The target is a DUF6916 domain-containing protein from Anaerolineae.

Target sequence: MDTLDQLEMADFAGHLNESFAVQLTDGDAYALELIEVSELSRPPDQPGRQPFALIFRNARTDAYLAQATHLLTHEDLGSLSLFLVPLGPQQDGMHYEALFT

Starting nanobody, numbered sequentially along the chain: QVKLQQSGGGLVQPGGSLRLSCAASESTYGIYFGGWYRQAPGNQRELVATINRYGRTFYADSVKGRFTISRDNAKNTVYLQMNNLEPGDTAVYYCNLHAGVDDDIFEPYWGQGTQVTVSS

A model of the two together, with the target as the first chain:
């Protein structure tokens, strides 16, 4: 949990197109594919981690994650509590954004 | 269970206007996304317009500048204002609302459809 402040863009870049499992309250399976890792602008003269964004995707059309903090698990990265923002339905499914700032 | 009620529609002459409404009656977590689709006989259902929870909109090229999608969050309602209607706008119009059902998820819901007919 406190490791979110230590994670860098490079920790995710090697896991593009890999699946992250989401823990739902009623135990249903929901998976997110990491489809984009991108650098964000940093304010001038502000030291610290380079901000970045993750874009996740799920192809389901019958249920979507609410905008909230969700528990994600990944085989190599372990458990991550990420605030996910649904960006809207796309041709390939629903996209979700997580910001690391 | 979320239920959608569509209203509006009907027969109008070319150049006329109609306003469609779509209300969700039992959503406890509000509307995340709203959309309008249409289907003319013999055609596939096509997207007309969408609006997200922050008010960002998208329009099909065929309706851009003539149709306006909007939302009233207090009423859980999405609207489609249709101006300068043309015979090619004749179709059954369906609303699609993506509404929250619990803290973790939201789901798509479809309205029953309403006929819009544009003829001289």
């Amino acid at each position: 949990m406190d490791t979110l402040d230590q994670l860098e863009m490079a920790d995710f870049a090697g896991h593009l197109n890999e699946s992250f499992a989401v823990q739902l309250t009623d135990g249903d399976a929901y998976a997110l594919e990491l489809i984009e890792v991108s650098e964000l602008s940093r304010p001038p003269d502000q030291p610290g981690r380079q901000p970045f964004a993750l874009i996740f995707r799920n192809a389901r059309t019958d249920a979507y994650l609410a905008q909230a903090t969700h528990l994600l698990t990944h085989e190599d990265l372990g458990s991550l509590s990420l605030f996910l923002v649904p960006l809207g339905p796309q041709q390939d499914g629903m996209h979700y954004e997580a910001l690391f700032t | 269970q979320v239920k959608l009620q569509q209203s509006g529609g009907g027969l109008v002459q070319p150049g006329g206007s109609l306003r469609l409404s779509c209300a969700a009656s039992e959503s406890t977590y509000g509307i995340y996304f709203g959309g309008w689709y249409r289907q003319a006989p013999g055609n596939q259902r096509e997207l007309v317009a969408t609006i997200n929870r922050y008010g960002r909109t998208f329009y099909a090229d065929s309706v851009k500048g003539r149709f306006t999608i909007s939302r009233d969050n207090a009423k859980n309602t999405v609207y489609l204002q249709m101006n300068n209607l043309e015979p090619g706008d004749t179709a059954v119009y369906y609303c699609n609302l993506h509404a929250g059902v619990d803290d973790d998820i939201f789901e798509p819901y479809w309205g029953q459809g309403t006929q819009v007919t544009v003829s001289s």

Every structure and effect described here comes from prediction rather than measurement.

## Round 1: positions 56 and 105

With R56I+I105L, the binder's predicted hold on the target loosens sharply. In the starting design, R56 in CDR2 has no lasting contact, while I105 in CDR3 rests against target L24. The variant cannot be placed reliably on the target, so neither a lost charge nor a reshaped aliphatic side chain can be singled out. The starting design remains the running best.

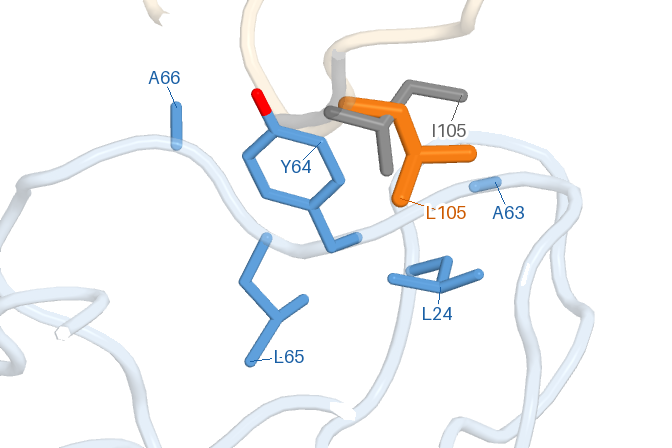
I105L near target L24 and A63 to A66, with the old side chain gray, the new one orange and target residues blue. These views use one predicted model apiece and draw its polar contacts as dashes; the text goes by what most predictions agree on, which may be fewer bonds.

## Round 2: positions 33 and 107

Under F33D+E107H, interaction with the target is predicted to be strongly disfavoured. F33 in CDR1 originally covers target P86, L87, G88 and P89, and E107 in CDR3 touches target A63. The variant's position is uncertain, but a carboxylate is plausibly a poor replacement for a ring on such a nonpolar surface. Both substitutions are dropped.

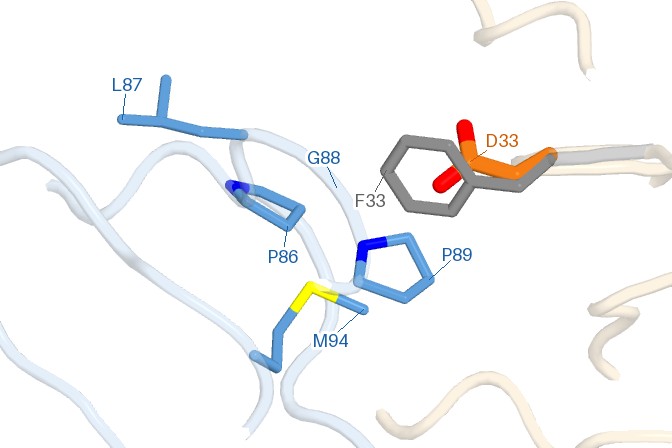
F33D laid onto the earlier design's pose, beside target P86 to P89 and M94.

## Round 3: positions 106 and 108

What happens to predicted binding with F106Y+P108F is that it falls steeply. In CDR3, F106 pairs its backbone with target Y64 and lies among Y64, L65, A66, P86 and M94, while P108 meets target T61, D62 and Y64. Both replacements are larger and may crowd the site, though no dependable arrangement emerges to show this. The starting design stays.

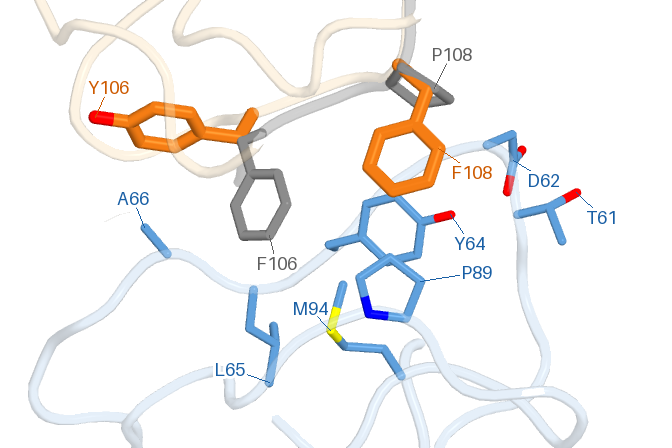
F106Y+P108F laid onto the earlier design's pose, near target T61, D62, Y64 to A66, P89 and M94.

## Round 4: positions 33 and 54

With F33V+Y54S, the modelled hold becomes much looser. Valine is nonpolar but has less surface than F33 to offer target P86 to P89, and serine may be too short for the hydrogen bond from Y54 in CDR2 to target Q67. These remain inferences, because the variant settles into no clear position. It is set aside.

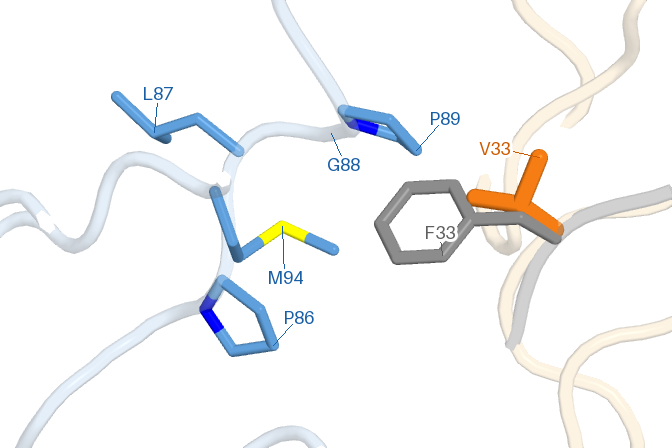
F33V laid onto the earlier design's pose, beside target P86 to P89 and M94.

## Round 5: positions 106 and 108

Under F106V+P108I, the predicted interaction is strongly favoured. V106 gives up target L65, P86 and M94 but retains its backbone bond with Y64 and its contact with Y64 and A66. I108 lies against target D62 and Y64 and adds a backbone hydrogen bond with D62. Unlike proline, isoleucine has an amide hydrogen to donate, and both new residues are β-branched, so the pair probably helps CDR3 run alongside the target strand.

The binder also shifts. Its H98 now hydrogen-bonds to target Y64 and its I105 reaches target Y30, although its D102 approaches the like-charged target D26. In CDR1, Y32 leaves target P86 and F33 leaves G88. This variant becomes the running best.

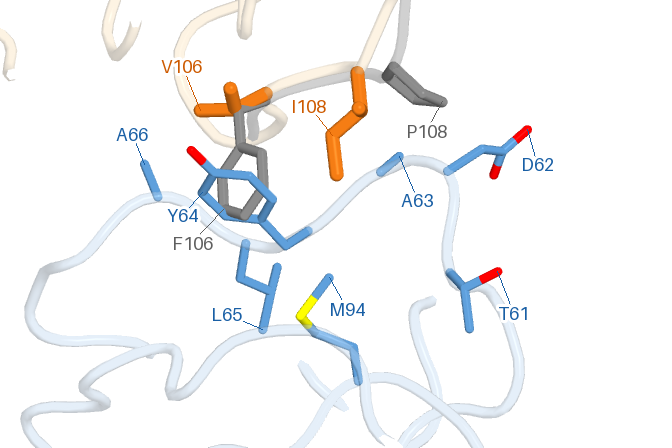
F106V+P108I alongside target T61 to A66 and M94.

## Round 6: positions 103 and 108

What happens with D103S+I108R is that computed binding drops a long way. D103 in CDR3 only grazes target T25, whereas S103 hydrogen-bonds to it. R108 preserves the isoleucine's contacts and adds a hydrogen bond to the backbone of target T61. These gains do not explain the decline, though arginine may favour the extended backbone less than isoleucine does. Neither substitution is kept.

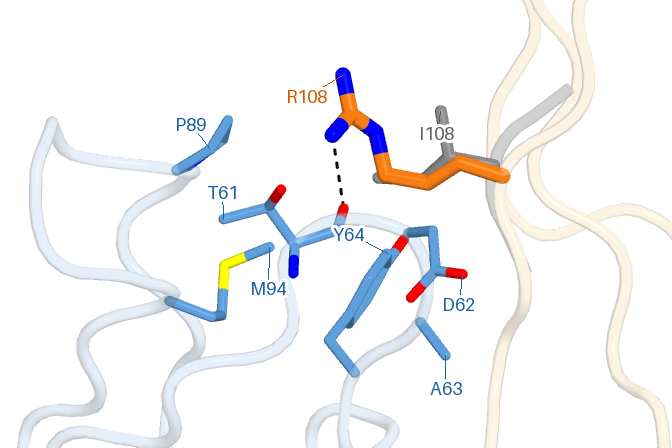
I108R near target T61 to Y64, P89 and M94.

## Round 7: positions 106 and 107

With V106I+E107H, the predicted hold loosens. I106 reproduces the valine's contacts with target Y64 and A66, and binder Y32 gains contact with Y64. In the running best, however, E107 forms a salt bridge with target R60, whereas H107 merely rests against target A63. Losing the charge pair with little in return may be the cost, but the extra bulk at 106 cannot be excluded. The running best stands.

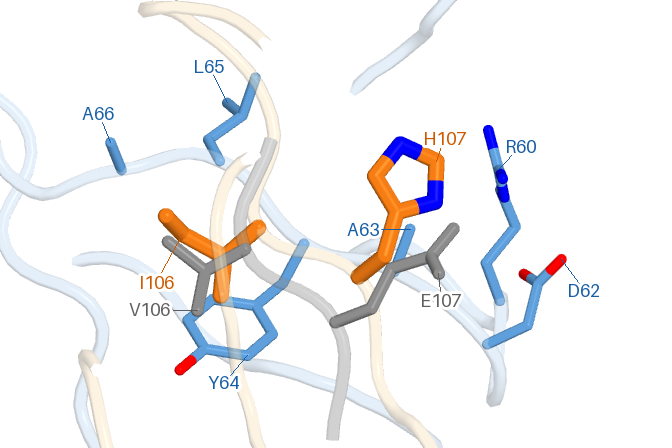
V106I+E107H beside target R60 and D62 to A66.

## Round 8: positions 101 and 107

Under V101Y+E107Y, interaction is predicted to be favoured. V101 in CDR3 has no stable partner, but Y101 reaches T25 and D26 on a target loop. Y107 trades the salt bridge with target R60 for a hydrogen bond to D28 and contact with A63. Tyrosine may suit this acidic loop because it supplies surface and a hydrogen-bond donor without negative charge.

Binder D103, D104 and I105 also gain contact with target A68, T25 and A63 respectively, and binder D102 no longer sits close to target D26. Both tyrosines enter the running best and share the credit.

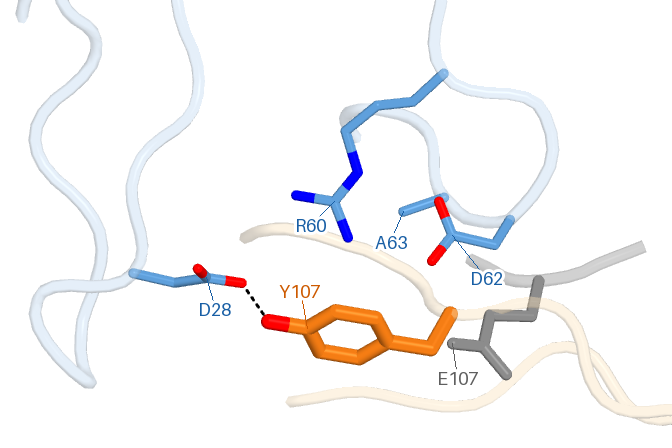
E107Y among target D28, R60, D62 and A63.

## Round 9: positions 104 and 108

What happens to modelled binding with D104M+I108Y is that it goes down sharply. D104 in CDR3 hydrogen-bonds to both the side chain and backbone of target T25. M104 retains the backbone pairing with target A66 but abandons L24 and T25 for A68 and H70.

Y108 stays paired with target D62, yet binder H98 loses target Y64 and binder Y32 loses A66. Small gains elsewhere, including a bond from binder D102 to target T25, apparently cannot compensate. The pair is discarded.

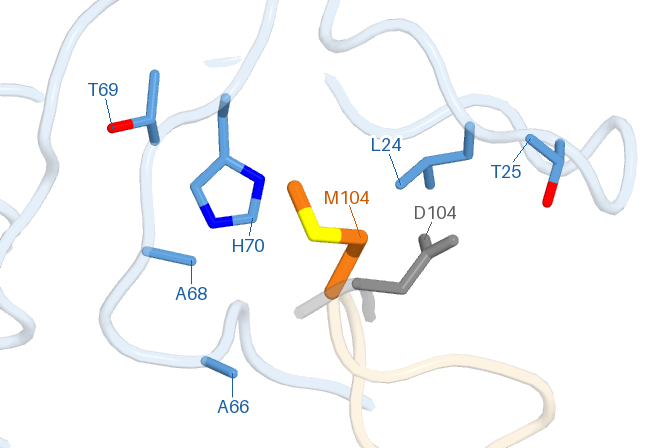
D104M near target L24, T25, A66 and A68 to H70.

## Round 10: positions 104 and 107

With D104S+Y107R, the binder is expected to hold far more loosely. S104 keeps only the backbone bond with target A66. R107 forms salt bridges with target D26 and D28 but comes close to the positive R60. Binder D102 picks up target T25, while Y101 loses it and D103 loses A68. The new charge pairs seem insufficient to offset repulsion and the lost aspartate bonds. The running best is unchanged.

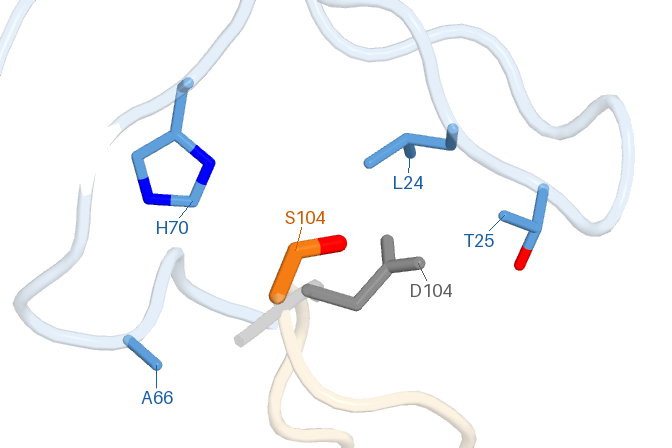
D104S near target L24, T25, A66 and H70.

## Round 11: positions 32 and 105

Under Y32H+I105F, the computed interaction is heavily disfavoured. H32 loses the tyrosine's contact with target A66. F105 adds target Y64 and L65 to the isoleucine's partners, L24, Y30 and A63, but its neighbours suffer: Y101 leaves target T25, Y107 loses its bond to D28, and D104 nears the like-charged D26. The ring may fill its site at the expense of the surrounding loop. Neither substitution carries forward.

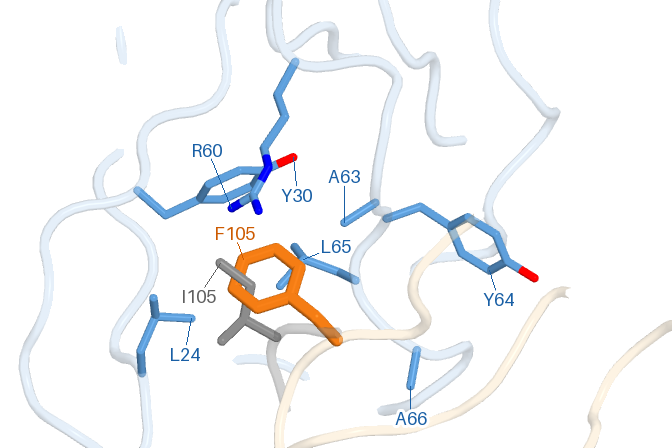
I105F among target L24, Y30, R60 and A63 to A66.

## Round 12: positions 104 and 108

What happens with D104N+I108L is that predicted binding falls markedly, although both substitutions are conservative. N104 still bonds to the side chain of target T25 and the backbone of A66, but not to the backbone of T25. L108 keeps the isoleucine's contacts and adds target A63. Binder Y101 and D103 lose target T25 and A68 respectively. The full carboxylate at 104, β-branching at 108, or both may matter, and the running best retains them.

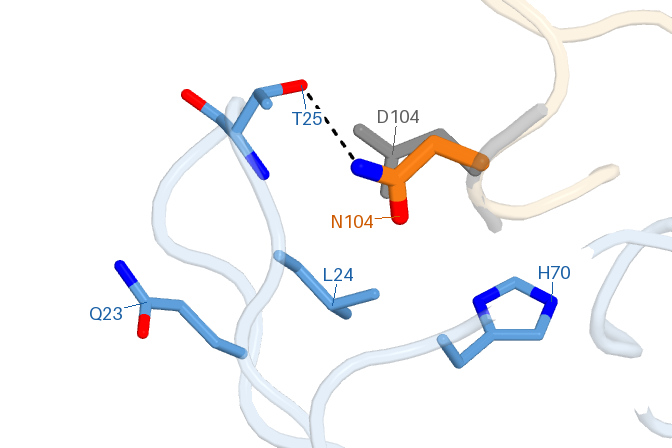
D104N beside target Q23, L24, T25 and H70.

## Round 13: positions 101 and 107

With Y101D+Y107H, the predicted hold slackens greatly. D101 loses the tyrosine's contact with target T25 and D26, and H107 touches target A63 without bonding to D28. Binder D102 again sits near target D26. Shorter side chains and added negative charge probably suit this acidic loop poorly, so both tyrosines stay.

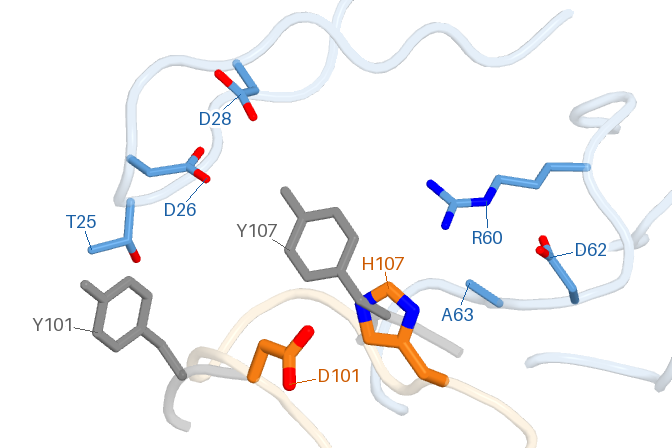
Y101D+Y107H near target T25, D26, D28, R60, D62 and A63.

## Round 14: positions 106 and 108

Under V106F+I108N, interaction is expected to be strongly disfavoured. The backbone bonds with target Y64 and D62 survive, but neither new side chain lies against Y64 as its predecessor does. Binder Y32 also loses target A66. Backbone pairing alone therefore seems insufficient without nonpolar contact around the target tyrosine. V106 and I108 remain.

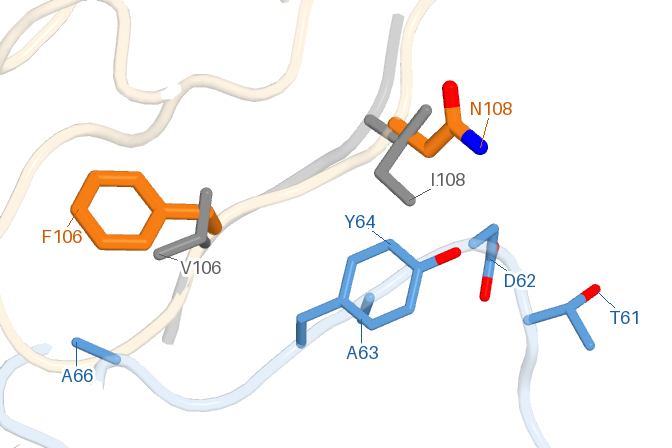
V106F+I108N alongside target T61 to Y64 and A66.

## Round 15: positions 103 and 107

What happens to computed binding with D103R+Y107R is that it declines steeply. R103 leaves target A68 and only brushes T25 and A66. R107 gives up target D28 and A63 and again approaches R60, this time without salt bridges. Binder Y101 also loses target T25. Positive charge at 107 appears poorly placed despite the nearby acids, and the variant is dropped.

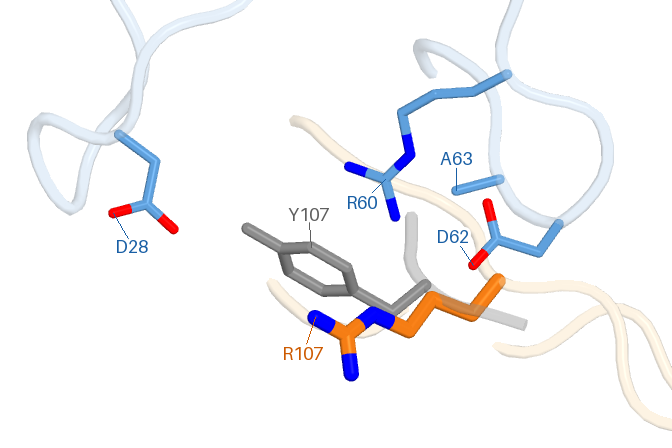
Y107R near target D28, R60, D62 and A63.

## Round 16: positions 103 and 105

With D103N+I105L, the modelled hold loosens. N103 exchanges target A68 for glancing contact with A66 and H70. L105 retains target L24 and Y30 but swaps A63 for Y64 and L65. As in the variant carrying F105, binder Y32 loses target A66, Y101 loses T25 and Y107 loses its bond to D28. Isoleucine's shape may help seat the loop, though neither substitution is tested alone. The running best stays.

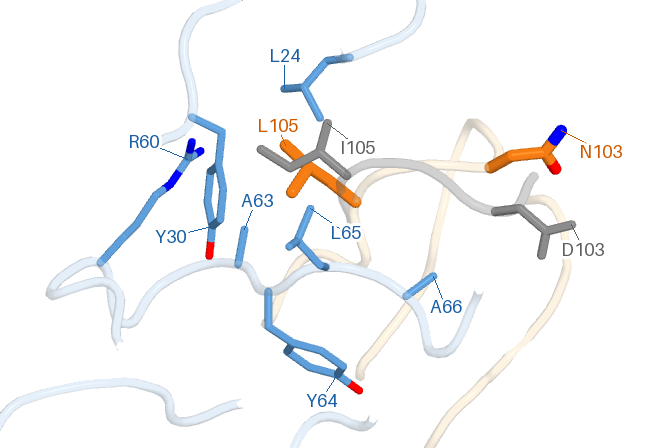
D103N+I105L, with target L24, Y30, R60 and A63 to A66 drawn.

## The resulting design

The overall best is the round 8 design, V101Y+F106V+E107Y+P108I. Its interface is modelled with confidence, and it is predicted to bind far better than the starting nanobody.

Final sequence: QVKLQQSGGGLVQPGGSLRLSCAASESTYGIYFGGWYRQAPGNQRELVATINRYGRTFYADSVKGRFTISRDNAKNTVYLQMNNLEPGDTAVYYCNLHAGYDDDIVYIYWGQGTQVTVSS

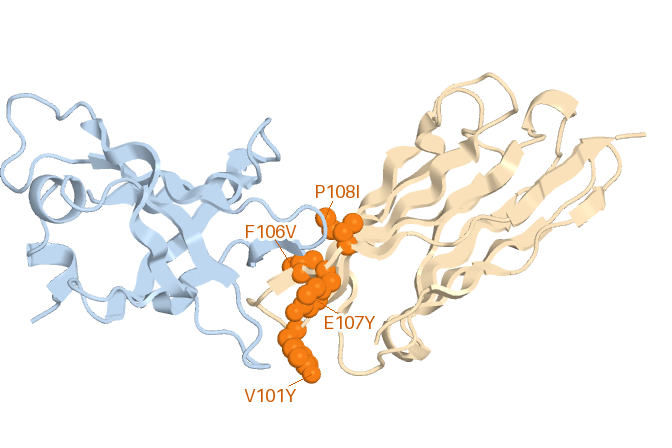
The whole final complex, with the target pale blue, the binder pale orange and the side chains that differ from the start as orange spheres.

## What the target asks of a binder

The predictions favour an extended CDR3 whose positions 104, 106 and 108 pair through the backbone with target A66, Y64 and D62. Compact β-branched side chains do best along this stretch: V106 and I108 against target Y64, and I105 against L24, Y30 and A63. Binder H98 and Y32 support it at target Y64 and A66.

Towards the target's acidic loop, the models prefer aspartate at 104 to bond with T25, tyrosine at 101 to cover T25 and D26, and tyrosine at 107 to bond with D28. Binder D103 adds contact with target A68.

The predictions argue against proline at 108, rings at 105, 106 or 108, replacement of D104, arginine at 107 beside target R60, and added negative charge near target D26. Because every substitution is made in a pair, these preferences are inferred from combinations, and extra contacts at one position often accompany a worse predicted result when neighbouring residues lose theirs.